# Editing a Minibinder Against Tartronate Semialdehyde Reductase, Round by Round

The most distinctive feature of this site was a phenylalanine on a loop, with a glycine before it and an arginine after it. The target was tartronate semialdehyde reductase from bacteria, and the binder was a minibinder of 63 residues.

Target sequence: MGGDKAIFDKYYDLMKAMAGSVVHTGEIGAGNVTKLANQVIVALNIAAMSEALTLATKAGVNPDLVYQAIRGGLAGSTVLDAKAPMVMDRNFKPGFRIDLHIKDLANALDTSHGVGAQLPLTAAVMEMMQALRADGLGTADHSALACYYEKLAKVEVTR

That phenylalanine is F96. Its loop also holds N91, K93, P94, G95 and R97, and the helices around it supply greasy residues such as M86 and L100 alongside charged ones such as K83, R71 and D81. Nothing here was tested at the bench: poses and effects on binding alike are a model's predictions.

Starting binder sequence: SLRAELARLRTVRDMFRLFRRYILADDDPDEEDFELFEEVDMAASMGNVEEMRRLIEELIRRR

Structure prediction before any mutation:
Amino acid sequence: MGGDKAIFDKYYDLMKAMAGSVVHTGEIGAGNVTKLANQVIVALNIAAMSEALTLATKAGVNPDLVYQAIRGGLAGSTVLDAKAPMVMDRNFKPGFRIDLHIKDLANALDTSHGVGAQLPLTAAVMEMMQALRADGLGTADHSALACYYEKLAKVEVTR
Amino acid sequence: SLRAELARLRTVRDMFRLFRRYILADDDPDEEDFELFEEVDMAASMGNVEEMRRLIEELIRRR
Repeated sequence: MGGDKAIFDKYYDLMKAMAGSVVHTGEIGAGNVTKLANQVIVALNIAAMSEALTLATKAGVNPDLVYQAIRGGLAGSTVLDAKAPMVMDRNFKPGFRIDLHIKDLANALDTSHGVGAQLPLTAAVMEMMQALRADGLGTADHSALACYYEKLAKVEVTR
Repeated sequence: SLRAELARLRTVRDMFRLFRRYILADDDPDEEDFELFEEVDMAASMGNVEEMRRLIEELIRRR
């Protein structure tokens, strides 16, 4: 019965692509660009969160107290509220796999090259995710991006 | 009940909190669960509240 599910998933993906985006002709539609912009912002928000909570942890401050203090202000986001708890609880069950986010950022970078937009922070986060995939974390939730910063700083963001 | 709680939620933020606390906390997800988890996360990322609800309802039913 695994084969029946795999076939169903292929048809679901095709139907979703046809209903929500331009037929693949090498052309980028407004719906596809909106998804890429979303995936850029989500990835950068996770990176910003990971960097900031690693800084707090390395400085000897409880990252959960930092999270609670900043989440209601301009630093707050739906991403912060969804993903900071996952990092601090060490629950990296996907969510959204690093492998899938790499694919979306690759598409964003390809699009940026085609239209002449520059995404330097996206390129950096792409390389961080690639490093995590090389470490065997490709199937972990994209909040595992925090592990990149933790490895360098030699701390673990926990509450 | 968890279904009743889900039915009252209106935002990505609140639904993701329910999903994280009660679904992702499960220690023994199977392959279908992981596929649904990814769909929930993408729906949340795109702000699609009704698709999130549908997917989380399916995850609750599988428990």

For this starting binder, the model could not settle on a docked position. Each round edited the working design, meaning the best one so far, and was compared with it.

## 1. E to D at position 32, D to I at position 41

This pair was worth a look, because it was predicted to impair binding to the target. Both positions lie in the binder's helix 3. Aspartate keeps glutamate's charge on a shorter side chain, while isoleucine replaces a charge with a greasy branch. Neither version had a dependable pose, so the contacts could not explain the drop. The working design stayed as it was.

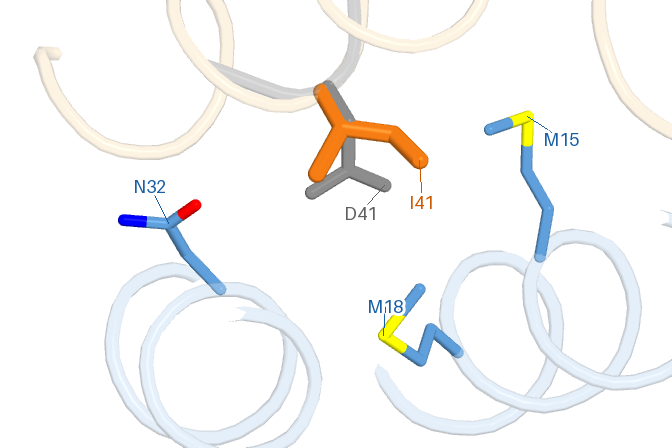
Close-up of D to I at position 41, the old binder laid onto the new pose, with the old side chain gray, the new one orange and target residues M15, M18 and N32 blue. In every panel, a dashed line is a polar contact in that particular model; a bond that most other predictions lack is treated as absent in the text.

## 2. L to I at position 24, E to W at position 38, E to K at position 39

When it came to this trio, predicted binding to the target got worse. Position 24 is in a loop of the binder, and 38 and 39 are in helix 3. The edits reshaped a greasy side chain, swapped an acid for a large aromatic and reversed a charge. With no reliable placement before or after, the cause stayed open, and none of the three was kept.

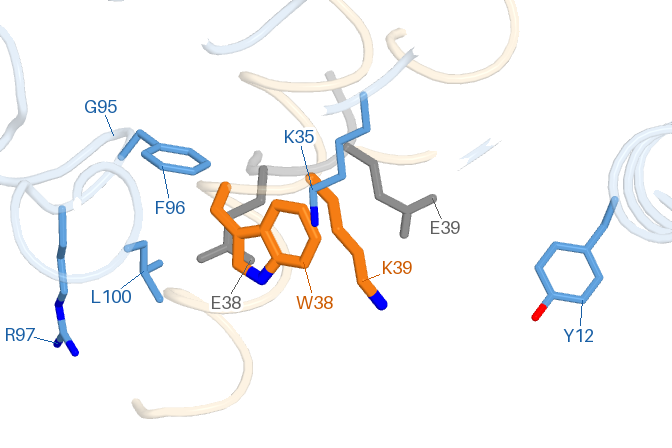
Close-up of E to W at position 38 and E to K at position 39, with target residues Y12, K35, G95, F96, R97 and L100.

## 3. F to I at position 16, R to N at position 20

Relative to the working design, the predicted affinity of this binder for the target was lowered. Both residues sit in helix 2. Isoleucine is greasy like phenylalanine but has no ring, and asparagine is shorter than arginine and uncharged. Again the model placed neither version with confidence, so no contact could be blamed. Both edits were dropped.

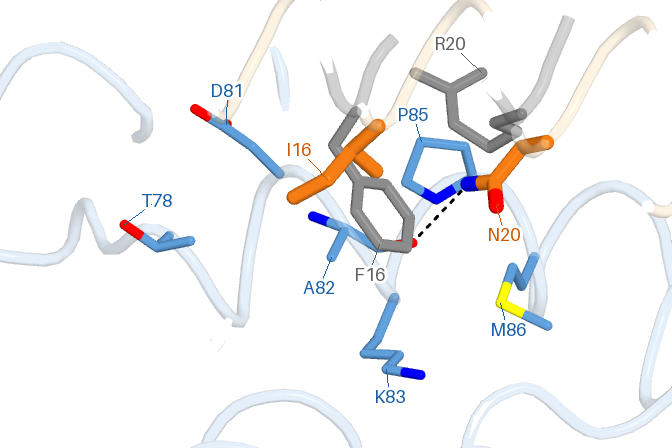
Close-up of F to I at position 16 and R to N at position 20, with target residues T78, D81, A82, K83, P85 and M86.

## 4. R to M at position 13, L to Y at position 24

The predicted grip of this variant on the target loosened. Methionine took the positive charge from position 13 in helix 2, and tyrosine put a larger, partly polar ring in the loop at 24. Without a trustworthy pose on either side, the two effects could not be told apart. The working design was unchanged.

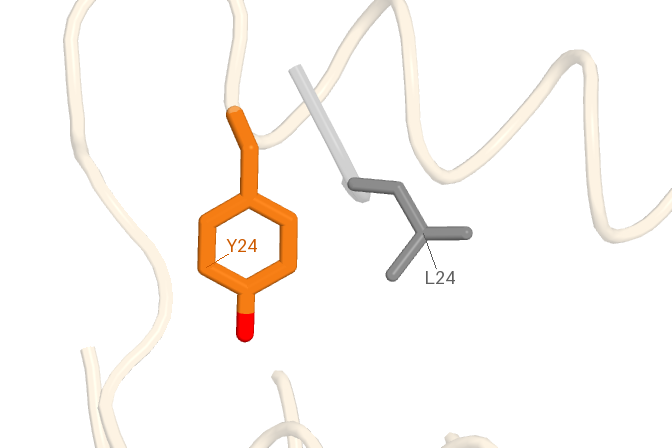
Close-up of L to Y at position 24, the old binder laid onto the new pose, with no target residue near enough to be drawn.

## 5. R to K at position 13, E to S at position 32

Binding-wise, this variant was impaired, by the model's estimate. Lysine keeps arginine's positive charge in helix 2, whereas serine removes the negative charge at 32 in helix 3. The interface remained unresolved, so the contacts gave no reason for the result. Neither edit was carried forward.

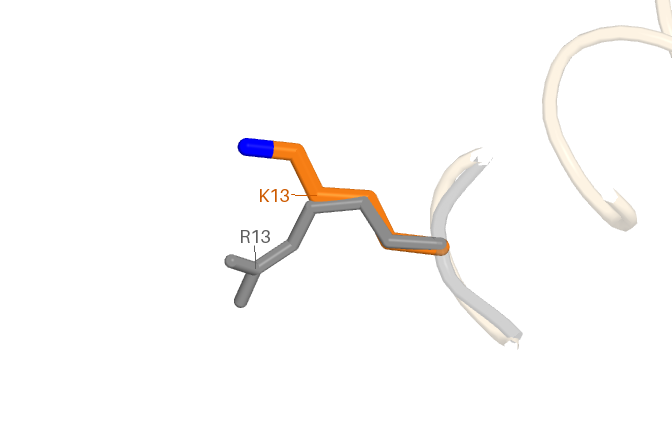
Close-up of R to K at position 13, the old binder laid onto the new pose, with no target residue near enough to be drawn.

## 6. F to Y at position 16, F to R at position 37

What was modeled here was a pair of edits in helices 2 and 3, and it appeared to enhance binding to the target by a large margin. A confident pose now emerged. The binder's Y16 rested against the target's A82 and hydrogen-bonded to K83, while R37 made only light contact with P94 and G95. A likely reason is that tyrosine keeps the aromatic ring and adds a hydroxyl that can hydrogen-bond, though the pair was never split. Both edits joined the working design.

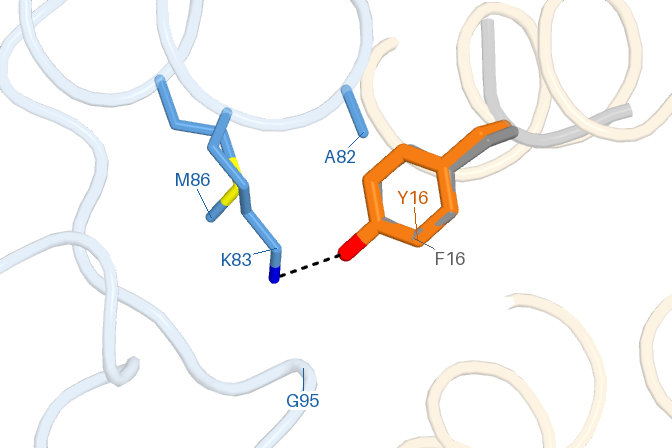
Close-up of F to Y at position 16, with target residues A82, K83, M86 and G95.

## 7. E to W at position 38, M to D at position 46

This pair was worth a look, because it was predicted to impair binding to the target severely. In the working design, helix 3 held both residues at the interface: E38 formed a salt bridge with the target's R97 and lay against L100, and M46 covered N38. After the edits, the confident pose was gone. Tryptophan has no charge to offer R97, which probably hurt, but the aspartate at 46 may share the blame. Both were discarded.

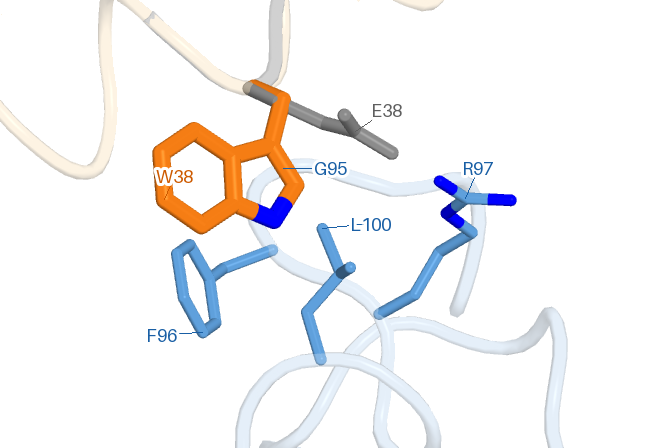
Close-up of E to W at position 38, the variant laid onto the earlier design's pose, with target residues G95, F96, R97 and L100.

## 8. R to E at position 3, D to W at position 41

When it came to this pair, predicted binding to the target got much worse. R3, in helix 1, had no lasting contact with the target, and neither did its replacement. In helix 3, D41 had paired with the target's K83 and touched G95 and F96, despite sitting near the like-charged D141. W41 instead lay against V42, K83, F96 and H142.

Three contacts also vanished elsewhere: V12 against T78, R20 to the backbone of A82, and S45 to Q39. Those wider losses may matter as much as the missing charge pair, but the contacts do not settle it. The working design stood.

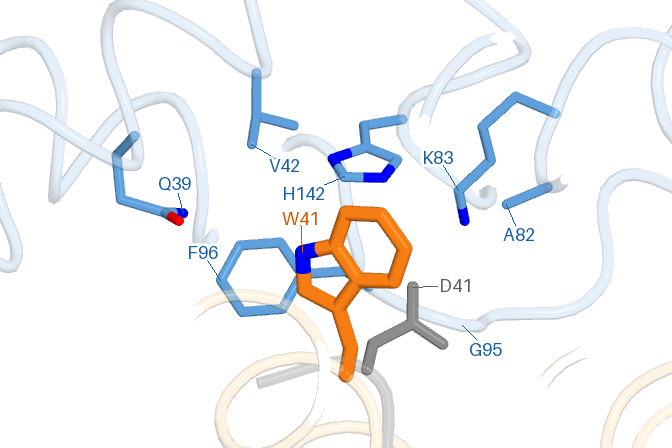
Close-up of D to W at position 41, with target residues Q39, V42, A82, K83, G95, F96 and H142.

## 9. A to T at position 25, M to F at position 46

Relative to the working design, the predicted affinity of this binder for the target was raised. T25, in the loop, only brushed the target's K93. In helix 3, F46 covered T34 as well as N38, where M46 had reached only N38. Nearby, F34 now met R97, R37 hydrogen-bonded to the backbone of P94, and E38 reached F96, while S45 lost its bond to Q39. Phenylalanine's broad ring plausibly helped cover the surface, though T25 came with it. Both edits were kept.

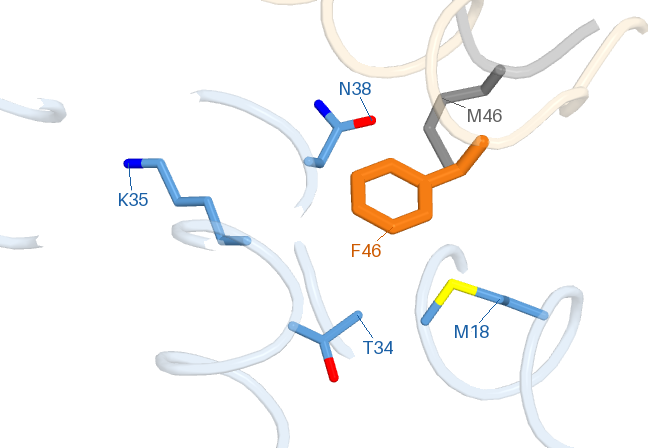
Close-up of M to F at position 46, with target residues M18, T34, K35 and N38.

## 10. F to L at position 34, D to W at position 41

The predicted grip of this variant on the target neither tightened nor loosened appreciably. L34, in helix 3, kept F34's contacts with P94 and R97. W41 gave up the salt bridge with K83 but spread over V42, V79, A82, K83, F96 and H142. R13 gained T78 and L24 gained G95, while R20 lost the backbone of A82. Tryptophan's large greasy surface may have offset the lost charge pair. With no gain, the working design kept F34 and D41.

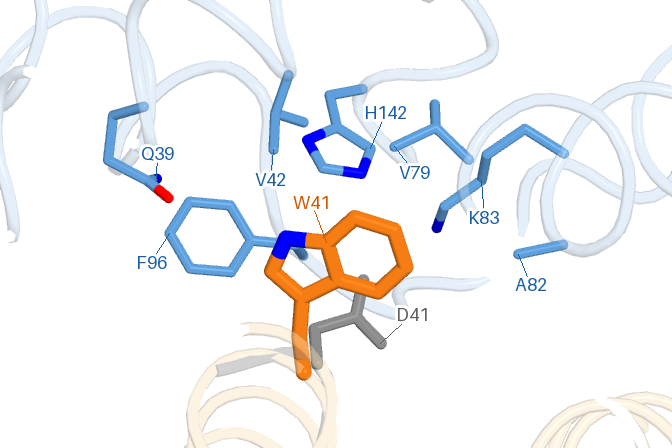
Close-up of D to W at position 41, with target residues Q39, V42, V79, A82, K83, F96 and H142.

## 11. L to V at position 24, E to L at position 31, E to R at position 39

Binding-wise, this variant was badly impaired, according to the model. L24 had touched M86 and P94, with its backbone hydrogen-bonded to N91; V24 met only K93. In helix 3, E31 lost its salt bridge with R97, and position 39 had no lasting contact either way. The whole pose shifted. R20 found N91 and the backbone of K93 but left A82 and P85, and R37 let go of the P94 backbone. Losing a negative charge opposite R97 is a probable contributor, not an isolated cause. All three edits were dropped.

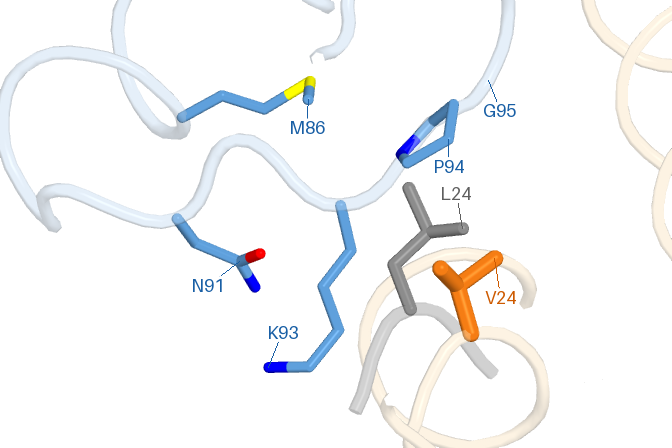
Close-up of L to V at position 24, with target residues M86, N91, K93, P94 and G95.

## 12. E to Q at position 38, F to V at position 46

What was modeled here was a pair of edits in helix 3, and it appeared to impair binding to the target heavily. E38 had bridged to R97, touched F96 and L100, and shared a backbone-to-backbone hydrogen bond with G95. Q38 kept only F96. V46 left T34 and N38 for a faint brush with the target's Y11 and M15, and R37 lost its contact with P94. Glutamine is close to glutamate in size but uncharged, so the lost charge is a reasonable suspect, alongside the smaller residue at 46. The working design remained.

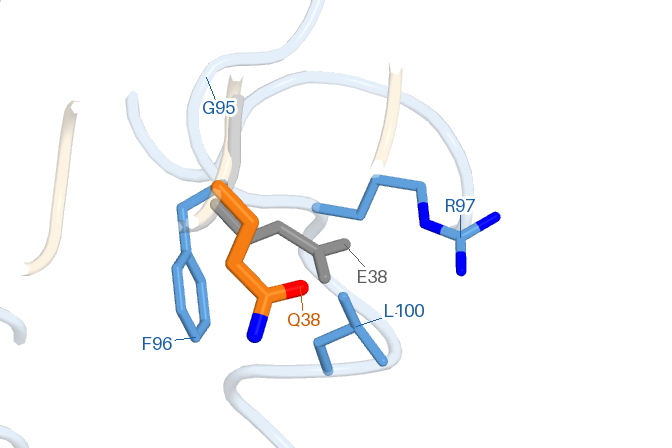
Close-up of E to Q at position 38, with target residues G95, F96, R97 and L100.

## 13. L to I at position 24, F to L at position 34

This pair was worth a look, because it was predicted to leave binding to the target about where it was. I24 still covered M86 and P94 but lost the backbone hydrogen bond to N91. L34 held on to R97 and let P94 go. Similar greasy bulk at both positions probably explains the small effect, although opposing changes could also have cancelled. Neither edit was adopted.

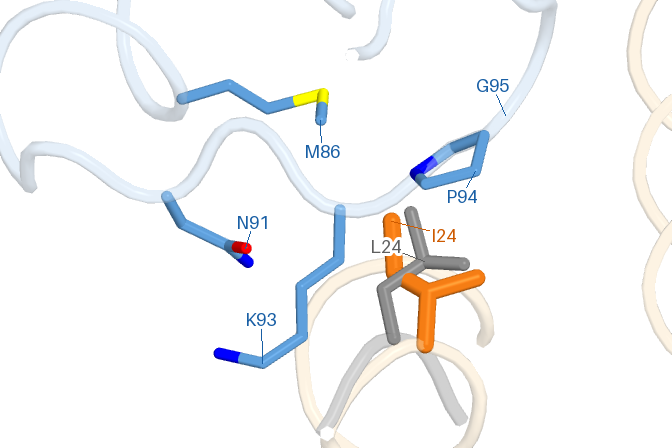
Close-up of L to I at position 24, with target residues M86, N91, K93, P94 and G95.

## 14. R to H at position 13, Y to N at position 16

When it came to this pair in helix 2, predicted binding to the target got worse. R13 had formed a salt bridge with D81, although R71 lay close by with the same charge; H13 only touched D81. N16 lost tyrosine's hydrogen bond to K83 and merely grazed T78 and A82. D41 gained a bond to the backbone of F96, while R20 lost A82. Asparagine is smaller and has no ring, which may account for part of the drop. Both edits were set aside.

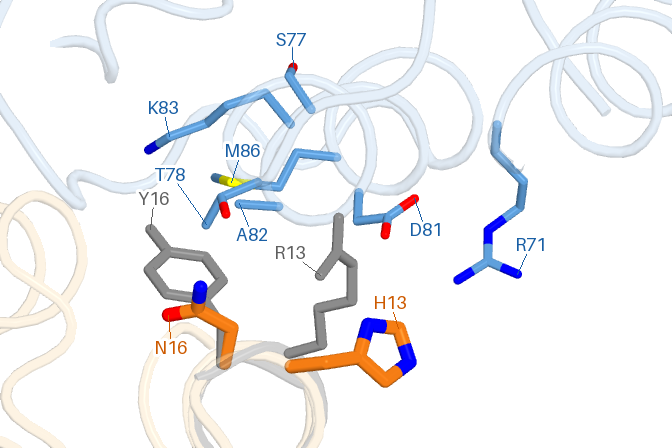
Close-up of R to H at position 13 and Y to N at position 16, with target residues R71, S77, T78, D81, A82, K83 and M86.

## 15. L to S at position 24, F to H at position 46

Relative to the working design, the predicted affinity of this binder for the target was sharply lowered. S24 lost M86 and P94, and its backbone bonded to K93 instead of N91. H46 lost T34 and N38 without finding a lasting replacement. Both edits traded greasy residues for more polar ones, a likely reason for the lost coverage, but their shares cannot be separated. The working design held.

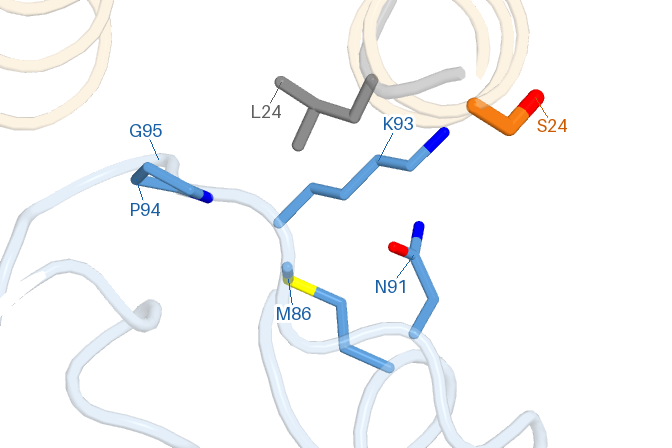
Close-up of L to S at position 24, with target residues M86, N91, K93, P94 and G95.

## 16. R to K at position 13, E to W at position 31, S to Y at position 45

The predicted grip of this variant on the target loosened greatly. K13 kept the salt bridge with D81 and added T78. W31 lost the bridge to R97 and gained nothing durable. In helix 3, S45 had hydrogen-bonded to N38; Y45 kept N38 through its backbone, bonded to H142, and also covered Q39, V42 and F96. The pose shifted, so those added contacts did not secure a better prediction. The missing charge at 31 is one plausible cause among three edits, none of which was retained.

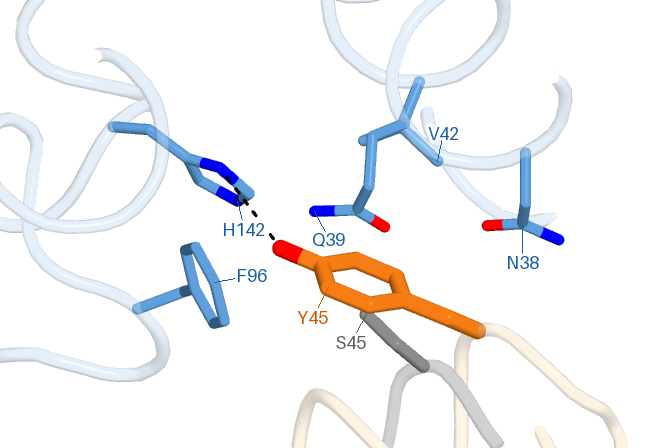
Close-up of S to Y at position 45, with target residues N38, Q39, V42, F96 and H142.

## 17. T to K at position 25, A to F at position 43, S to I at position 45

Binding-wise, this variant was strongly impaired in the model's view. Beforehand, T25 had slight contact with K93, A43 had no lasting contact, and S45 bonded to N38. Afterward, no dependable pose was left to compare. Isoleucine's side chain cannot hydrogen-bond, so losing the link to N38 may have contributed, but the lysine and the bulky phenylalanine are equally open to suspicion. The working design did not change.

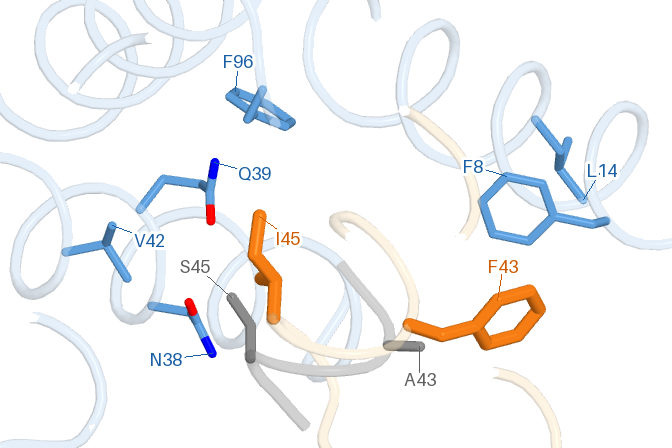
Close-up of A to F at position 43 and S to I at position 45, with target residues F8, L14, N38, Q39, V42 and F96.

## 18. F to M at position 19, R to E at position 20, F to L at position 34

What was modeled here was a trio of edits, two in helix 2 and one in helix 3, and it appeared to enhance binding to the target. Position 19 had no lasting contact before or after. E20 gave up the backbone of A82 and P85, kept M86 and hydrogen-bonded to N91, though it sat near the like-charged D89. L34 kept R97 but not P94.

As the pose shifted, R17 took up the A82 backbone and P85, and R13 reached R71. R17 thus seems to have covered for what R20 gave up, but no single edit can claim the gain. All three entered the working design.

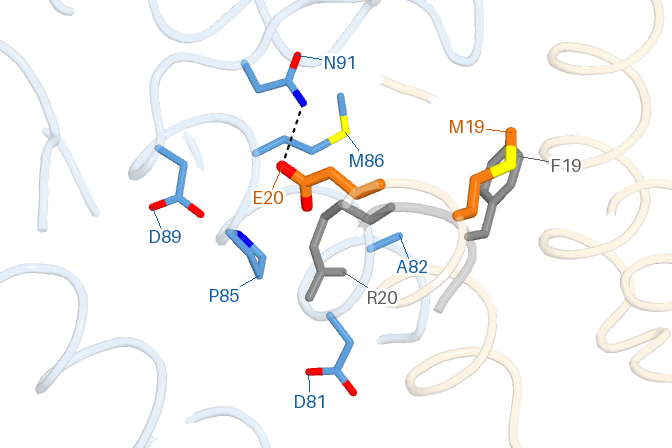
Close-up of F to M at position 19 and R to E at position 20, with target residues D81, A82, P85, M86, D89 and N91.

## 19. L to Q at position 34, E to W at position 38, R to Q at position 54

This trio was worth a look, because it was predicted to impair binding to the target severely. Q34 still touched R97. W38 kept F96 but lost L100, the salt bridge with R97 and the backbone bond with G95. E31 lost its own bridge to R97, while position 54, in helix 4, had no lasting contact in either version. An uncharged tryptophan cannot replace glutamate's pairing with R97, a likely part of the loss. The edits were rejected.

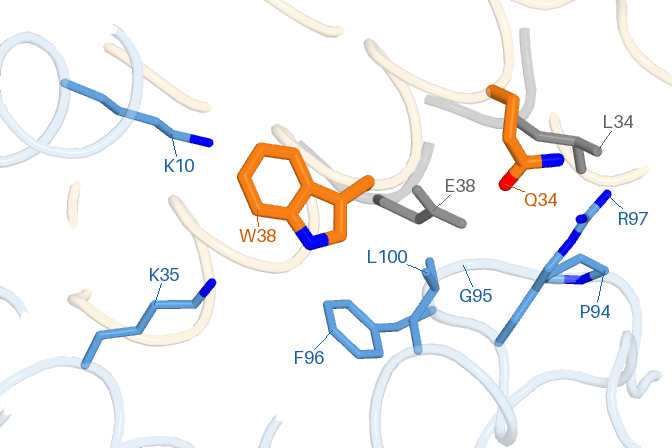
Close-up of L to Q at position 34 and E to W at position 38, with target residues K10, K35, P94, G95, F96, R97 and L100.

## The best design and what this target wants

The best design overall was the one from round 18, predicted to bind far better than the starting binder and placed with confidence.

Final binder sequence: SLRAELARLRTVRDMYRLMERYILTDDDPDEEDLELREEVDMAASFGNVEEMRRLIEELIRRR

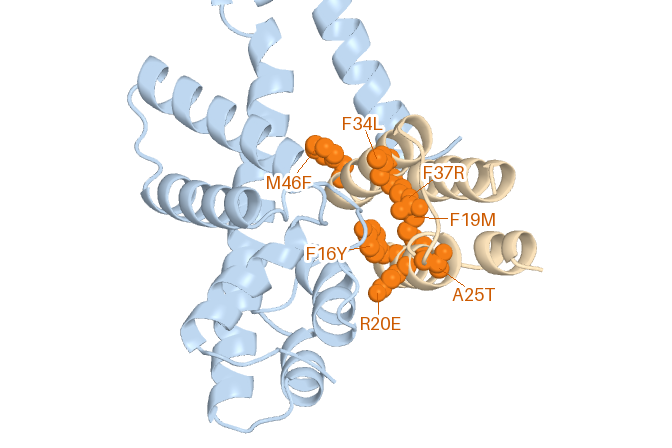
The whole final complex, target pale blue and binder pale orange, with the side chains that differ from the start shown as orange spheres.

The predictions favored acids in helix 3 facing R97. Every replacement of E38 tried, W or Q, ranked worse, and so did L and W at position 31. Other edits always came along, so the case is consistent rather than proven. D41 paired with K83, but tryptophan there was once far worse and once about even, so an acid looked suitable, not essential.

Position 46 favored phenylalanine over T34 and N38; D, V and H all appeared in much weaker variants. Position 24 favored a greasy, leucine-sized residue near M86. Isoleucine was nearly neutral in the settled pose, while valine and serine came with large losses. Position 34 accepted F or L.

In helix 2, tyrosine suited position 16, beside A82 and K83, and arginine at 13 was never bettered by M, K or H. Position 20 worked as glutamate in the final pose, with R17 reaching the A82 backbone. S45, bonded to N38, was best left small and polar, since Y and I both came with large losses.

What the predictions advise against is removing negative charge opposite R97, shrinking or adding polarity to the greasy contacts at 24 and 46, and assuming that more contacts mean a better binder.